Client: My target is the toxin RelG from unclassified Bacteroidales, possibly a single domain of it: MYNVIFSKKAEKMLNKLPNDYYRLIKRHISSLEQNPRPFGYCKLVGSDDKYRIRTGDYRVVYSIKDDVLTVKVIKIDHRSEVYRV

My starting nanobody is: QVQLVESGGGLVQAGGSLRLSCAASGSIDSGFLMGWYRQAPGKQRELVAAIDIGGRTYYADSVKGRFTLSRDNAKNTVYLQMNSLKPEDTAVYYCNVFDDEEYWGQGTQVTVSS

Predicted starting complex, target first:
Amino acid sequence: MYNVIFSKKAEKMLNKLPNDYYRLIKRHISSLEQNPRPFGYCKLVGSDDKYRIRTGDYRVVYSIKDDVLTVKVIKIDHRSEVYRV
Amino acid sequence: QVQLVESGGGLVQAGGSLRLSCAASGSIDSGFLMGWYRQAPGKQRELVAAIDIGGRTYYADSVKGRFTLSRDNAKNTVYLQMNSLKPEDTAVYYCNVFDDEEYWGQGTQVTVSS
Repeated sequence: MYNVIFSKKAEKMLNKLPNDYYRLIKRHISSLEQNPRPFGYCKLVGSDDKYRIRTGDYRVVYSIKDDVLTVKVIKIDHRSEVYRV
Repeated sequence: QVQLVESGGGLVQAGGSLRLSCAASGSIDSGFLMGWYRQAPGKQRELVAAIDIGGRTYYADSVKGRFTLSRDNAKNTVYLQMNSLKPEDTAVYYCNVFDDEEYWGQGTQVTVSS
């Protein structure tokens, strides 16, 4: 079972989510403890160690270190993040 | 961004001790994991020990009871106390930081003579 840790940025976003999204995203992140490469995951282009999953209108970007069974949630972005620049 | 400064390697006789240190500088988030890997000639790099920001430790079976990893979160520094050293501990030891990105030190040579 993997230990899941959060970046400061990811924690802040998680705490800002509307209740429905908070519950959905929390469920998907908790499932990474059992399987860090779940159905529907994607490896990020140009990275050997970063992955993403989608949860409704949000993306969860994370990295995996199998040697120590650890996942770090790096950021949680809304699909429209491109417009925020 | 992040720079790792390793020190403490060298030559020691079997049964002796060495203390390695690795200081991380630059942009480090608060949820990271630090540790040491080692690589002997002709072998794959292997985990030696790692410690997370909460103090949870991981040790390879080959070093349990002989090596102790500790960290100073205020200085982003980890220390590896290596006791009862054996010739098979001879390797280049690499500091590793797993944060938003993964960072590696340049390595420090540890040589244990029989």

What does the site look like?

Consultant: Structures and binding effects here are all computed, not measured. Numbering runs sequentially along each chain, without an antibody scheme. The target offers a strand surface including Asn3, Ile5, Lys65, Thr70, Lys72 and Ile74, bordered by helical Lys8 and loop residues Lys50, Asp67 and Val68. Binder Phe98 lies on the strands, with acidic side chains pairing with the surrounding target lysines. Each round is compared with the working design, initially your starting sequence.

Client: Do Gly31 to Ser, Tyr58 to Arg and Phe98 to Val disrupt association with the target?

Consultant: Yes, predicted association is badly disrupted, and no reliable pose emerges. Binder Phe98 in CDR3 covers target Ser63 to Lys65, Thr70 and Lys72, while Tyr58 rests on target Val68. Losing both rings plausibly hurts, though Ser31 may contribute.

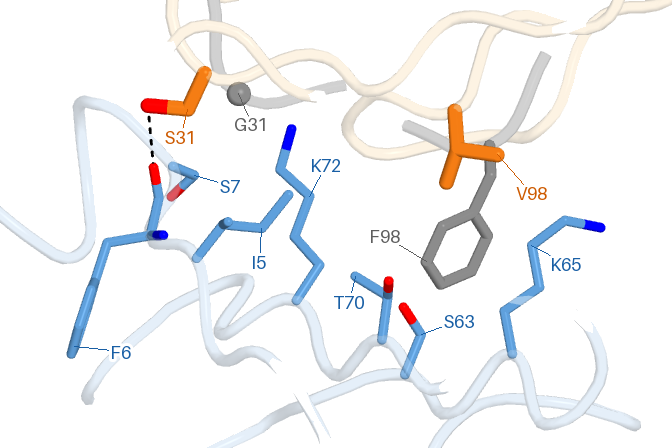
Phe98 to Val and Gly31 to Ser near target Ile5, Phe6, Lys65 and Lys72, with old side chains gray, new ones orange and target residues blue. These views use one predicted model apiece and draw its polar contacts as dashes; a bond that most other predictions lack is treated as absent in the text.

Client: Which way would Gly31 to Phe, Leu33 to Ile and Phe98 to Ala move binding?

Consultant: Sharply downward in the prediction, with the pose uncertain. Alanine offers little of Phe98's surface, and a ring at 31 may crowd target Ile5 and Phe6, which the glycine grazes. Neither effect is isolated.

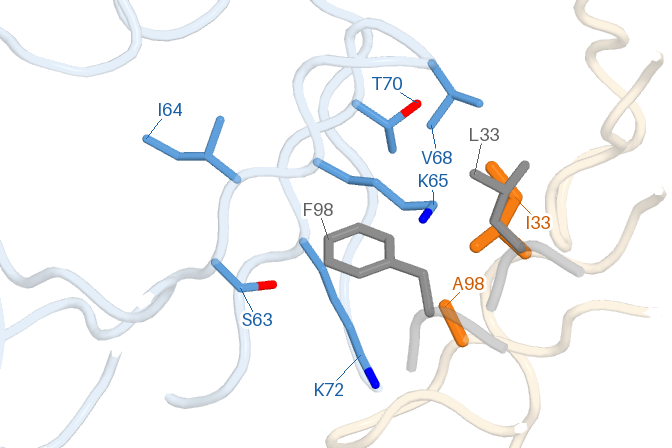
Phe98 to Ala and Leu33 to Ile beside target Lys65, Val68, Thr70 and Lys72.

Client: I need something at least as good as the working design. Does Asp52 to Ile clear that bar?

Consultant: No, it is predicted to fall short. In CDR2, Asp52 brushes target Asn3. Isoleucine brushes Asn3 and Thr70, and binder Leu33 gains contact with target Lys65. These contacts don't explain the decline.

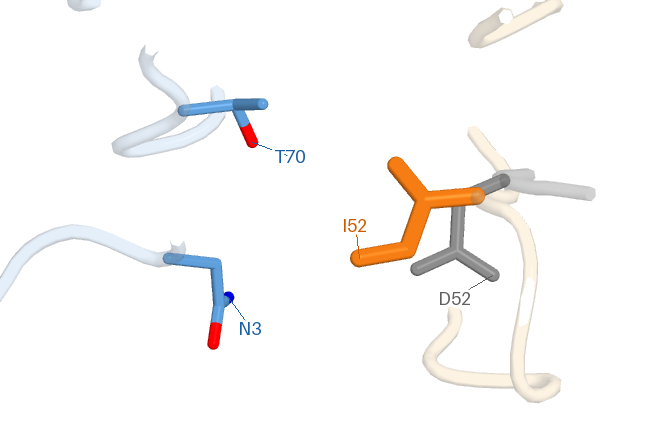
Asp52 to Ile near target Asn3 and Thr70.

Client: After Asn96 to Arg, Asp99 to Asn and Glu102 to Gln, does binding go down?

Consultant: Yes, predicted binding drops steeply, leaving no dependable pose. Binder Asn96 hydrogen-bonds to target Lys65, while Asp99 and Glu102 form salt bridges with Lys72 and Lys65. Removing two negative charges and adding a positive one probably suits those lysines poorly.

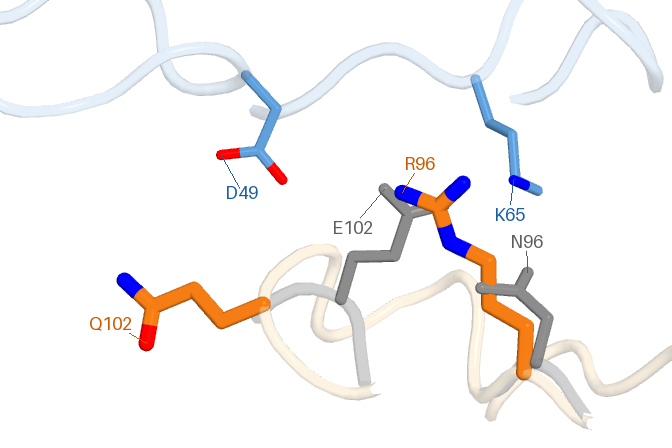
Asn96 to Arg and Glu102 to Gln, overlaid on the earlier pose near target Asp49 and Lys65.

Client: Say we engineer in Ser30 to Thr, Leu33 to Val and Asp52 to Ile. Gain, loss or no real change?

Consultant: A predicted gain, making this the working design. In CDR1, Val33 keeps leucine's contact with target Val68 and adds Thr70, while Thr30 touches target Lys8 more lightly than serine. Ile52 now sits against target Asn3. Since Ile52 alone scores worse, its value seems to depend on its neighbors.

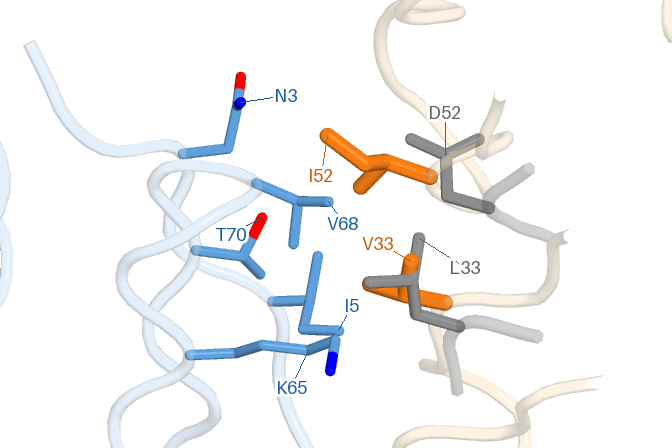
Leu33 to Val and Asp52 to Ile beside target Asn3, Val68 and Thr70.

Client: Does Phe98 to Trp disrupt association?

Consultant: No, predicted association is essentially unaffected. The larger ring covers the same patch plus target Thr70. Binder Asp100 gains a backbone hydrogen bond to target Lys50, but Asn96 loses its bond to target Lys65, perhaps an even trade. Phe98 stays.

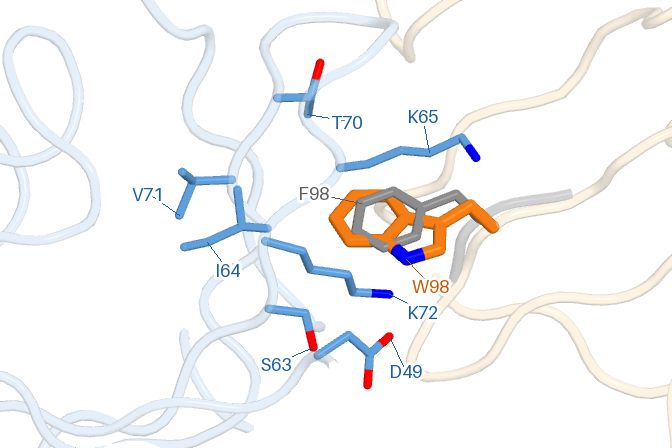
Phe98 to Trp against target Ser63, Ile64, Lys65, Thr70 and Lys72.

Client: In what direction, if any, would Asp99 to Tyr move binding?

Consultant: Far downward, by prediction, with no trustworthy pose. This lone change removes a salt bridge to target Lys72 and adds bulk, suggesting that a compact acid matters here.

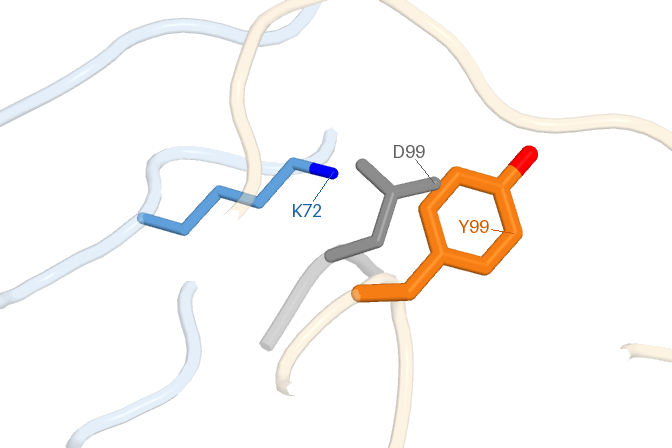
Asp99 to Tyr beside target Lys72.

Client: Does Thr30 to Ser at least equal the working design?

Consultant: Yes, it roughly matches it in the prediction. Serine lies against target Lys8, where threonine skims Phe6, Ser7 and Lys8. Thr30 stays, but the earlier gain probably owes more to Val33, alone or with Ile52.

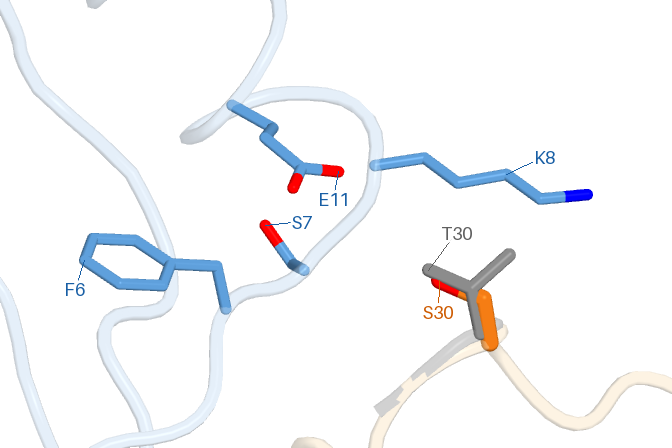
Thr30 to Ser near target Phe6, Ser7 and Lys8.

Client: With Asp29 to Gly, Phe98 to Gly, Asp99 to Ser and Asp100 to Glu, does binding fall?

Consultant: Yes, computed binding falls heavily, and the binder's placement is uncertain. All three aspartates pair with target Lys72. Only position 100 stays acidic, and the central ring disappears too, so several losses may combine.

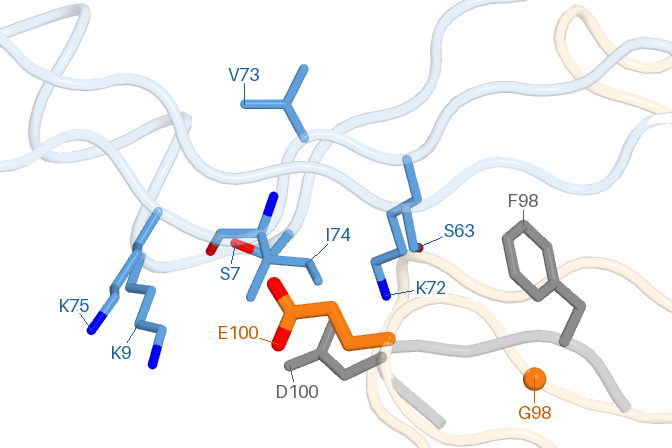
Asp100 to Glu and Phe98 to Gly, overlaid on the earlier pose near target Ser63, Lys72 and Ile74.

Client: Suppose we introduce Asp100 to Ile. Gain, loss or neither?

Consultant: A predicted gain, and it carries forward. Position 100 gives up its salt bridge to target Lys72, keeps contact with Ile74 and gains a backbone hydrogen bond to Lys50. With binder Asp29 and Asp99 already serving Lys72, a third acid may be dispensable, and a nonpolar side chain may suit target Ile74 better.

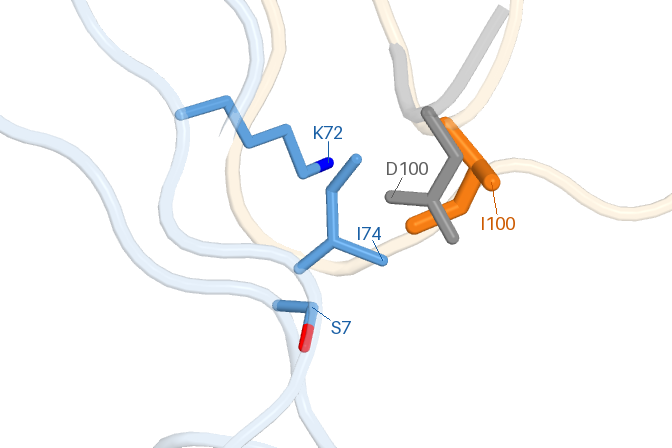
Asp100 to Ile near target Lys72 and Ile74.

Client: Would Asp29 to Tyr, Phe98 to Gln and Asp99 to Glu disrupt association?

Consultant: Yes, severely in the model, which finds no convincing pose. Tyrosine cannot reproduce Asp29's salt bridge to target Lys72, and glutamine lacks the ring at 98. Glu99 retains its charge, but can't be judged separately.

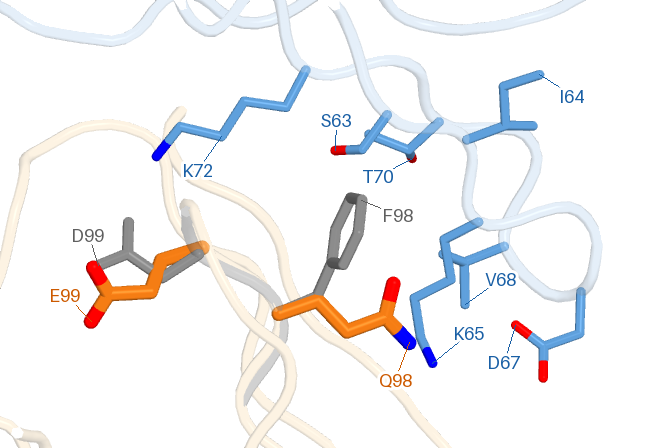
Phe98 to Gln and Asp99 to Glu, overlaid on the earlier pose near target Lys65, Thr70 and Lys72.

Client: Where would Ile28 to Leu, Ile53 to Thr, Gly54 to Asn and Glu102 to Asp move binding?

Consultant: Upward, by prediction, so all four join the working design. The shorter Asp102 keeps the salt bridge to target Lys65 and also nestles against it. Binder Phe98 picks up target Thr70, though Tyr37 loses its hydrogen bond to Lys65. Asn54 just reaches target Asn3, while Leu28 and Thr53 make no steady contact. A closer fit around Lys65 is plausible, but no single change can be credited.

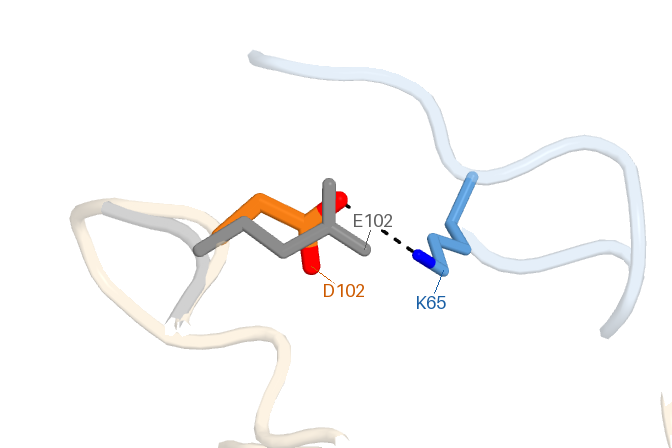
Glu102 to Asp beside target Lys65.

Client: Does a variant with Asp29 to Gln, Phe32 to Tyr and Glu101 to Leu meet the working design's standard?

Consultant: No, it is predicted to fall far short. Gln29 keeps the hydrogen bond to target Lys8's backbone but loses the salt bridge to Lys72. Leu101 loses the bridge to target Lys50, and binder Ile100's backbone bond there goes too. Tyr32 makes the same light contacts as phenylalanine, so the lost charges are likelier causes.

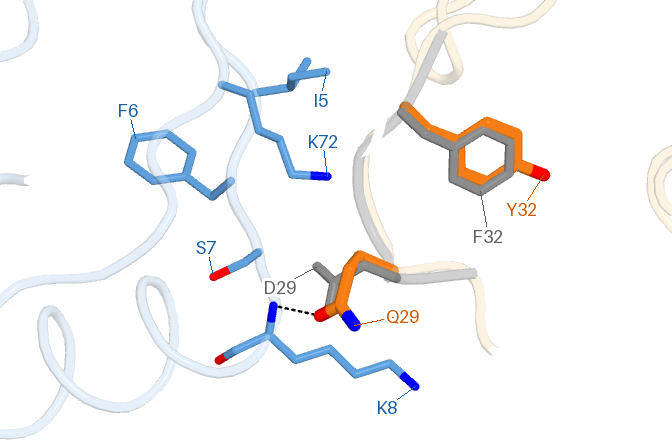
Asp29 to Gln and Phe32 to Tyr near target Ile5, Ser7, Lys8 and Lys72.

Client: After Asp29 to Ala, Phe98 to Tyr and Asp102 to Ser, is binding lower?

Consultant: Yes, much lower in the prediction, without a credible pose. Acidic partners for target Lys72 and Lys65 vanish together, so this says little about tyrosine at 98.

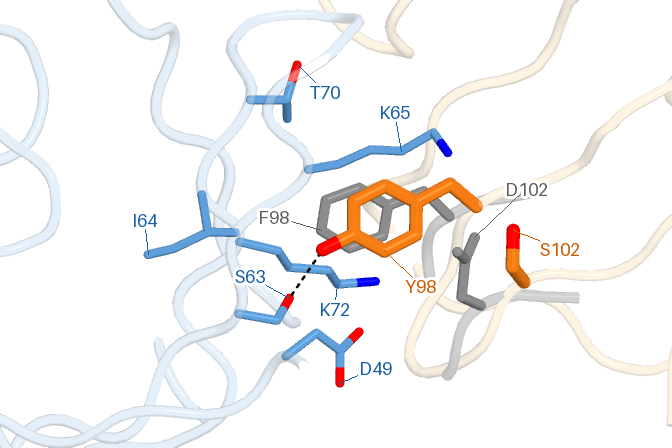
Phe98 to Tyr and Asp102 to Ser near target Lys65, Thr70 and Lys72.

Client: Say we make Ala50 to Ser, Ile52 to Val and Asp99 to Leu. Gain, loss or no difference?

Consultant: A large predicted loss. Leu99 has only a backbone hydrogen bond to target Lys72 in place of the salt bridge, and binder Phe98 loses target Ile64, Thr70 and Lys72. Val52 shifts from target Asn3 to Ile5, and Ser50 still grazes Val68. Asp99 may help seat the neighboring ring, though it isn't isolated here.

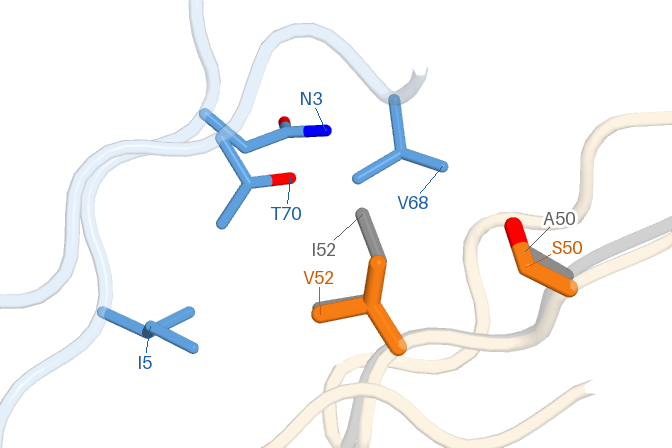
Ile52 to Val and Ala50 to Ser near target Asn3, Ile5 and Val68.

Client: Is association disrupted by Asn54 to Phe, Phe98 to Asn, Asp99 to Ser and Glu101 to Asp?

Consultant: Yes, strongly in the prediction, and the pose is unresolved. The ring over the target's strands and its neighboring partner for Lys72 both go, probably masking whatever the other changes do.

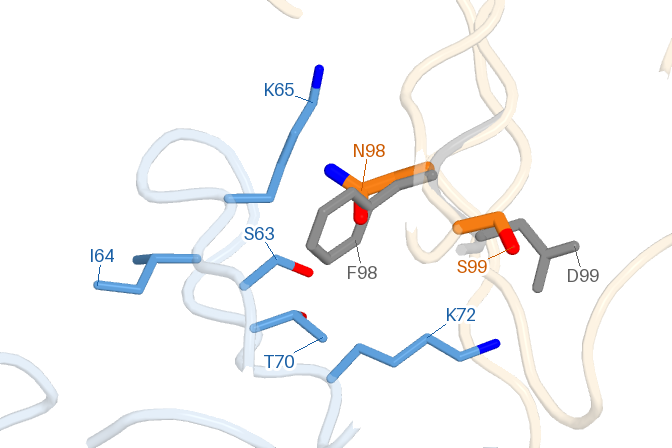
Phe98 to Asn and Asp99 to Ser, overlaid on the earlier pose near target Lys65, Thr70 and Lys72.

Client: How would Thr30 to Ala, Thr53 to Gln, Arg56 to Tyr and Asp99 to Trp shift binding?

Consultant: Steeply downward in the model, with no secure pose. Alanine lacks the hydroxyl of Thr30, which now hydrogen-bonds to the target backbone at Phe6 and Lys8. Tryptophan at 99 echoes the tyrosine substitution, which may be explanation enough.

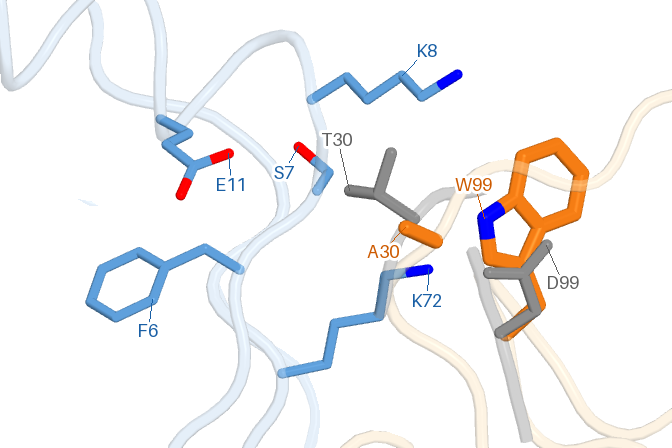
Thr30 to Ala and Asp99 to Trp near target Phe6, Lys8 and Lys72.

Client: I still need to equal the working design. Do Thr30 to Ile, Thr53 to Ile and Phe98 to Trp manage that?

Consultant: Yes, they are predicted to roughly match it, and are not adopted. Trp98 covers the same target residues as phenylalanine. Ile30 loses threonine's hydrogen bonds but stays against target Lys8, and binder Asp29 loses its salt bridge to Lys72. New contacts, including binder Phe32 on target Ile5 and Asp29 on Lys8, may compensate.

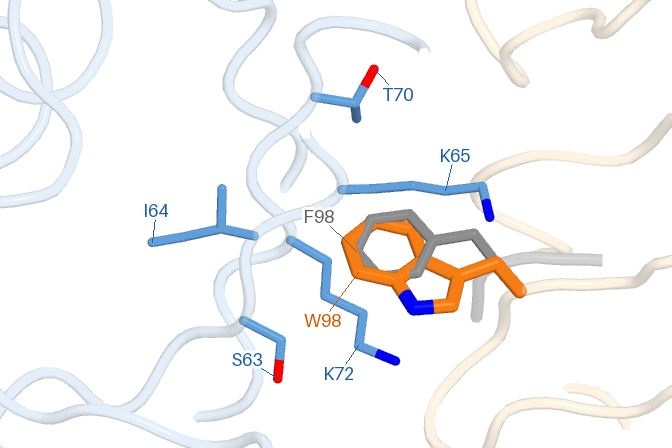
Phe98 to Trp against target Ser63, Ile64, Lys65, Thr70 and Lys72.

Client: Which design is best overall?

Consultant: The working design, carrying Leu28, Thr30, Val33, Ile52, Thr53, Asn54, Ile100 and Asp102. It has a confidently modelled interface and is predicted to bind far better than the start: QVQLVESGGGLVQAGGSLRLSCAASGSLDTGFVMGWYRQAPGKQRELVAAIITNGRTYYADSVKGRFTLSRDNAKNTVYLQMNSLKPEDTAVYYCNVFDIEDYWGQGTQVTVSS

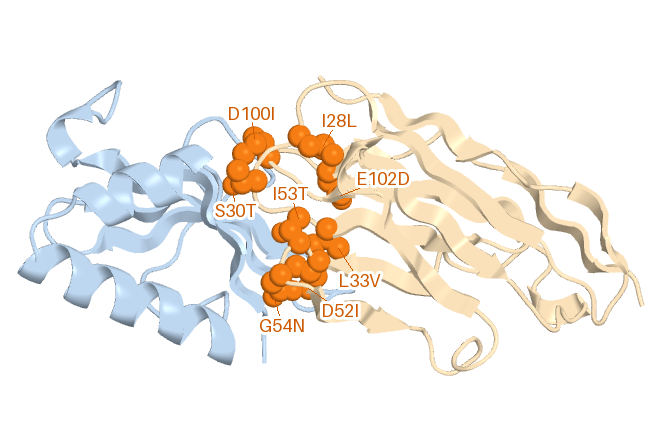
The final complex, with the target pale blue, the binder pale orange and side chains differing from the start as orange spheres.

Client: What does this target want from a binder?

Consultant: The predictions favor a large aromatic, Phe or Trp, at binder position 98, surrounded by acids that meet the target's lysines: Asp99 and Asp29 for Lys72, Asp102 for Lys65 and Glu101 for Lys50. Asp99 has the clearest support, while evidence for the others comes from grouped changes. More acid is not always favored, since position 100 does better as isoleucine.

Around that center, the predictions favor Val33 together with Ile52, facing target Val68, Thr70 and Asn3. Binder Gly31 bonds through its backbone to target Phe6, Tyr37 and Tyr58 meet the target's Asp67 and Val68, and position 30 is fairly tolerant. Avoid small or nonaromatic residues at 98, uncharged replacements at 99, and removing several lysine partners at once.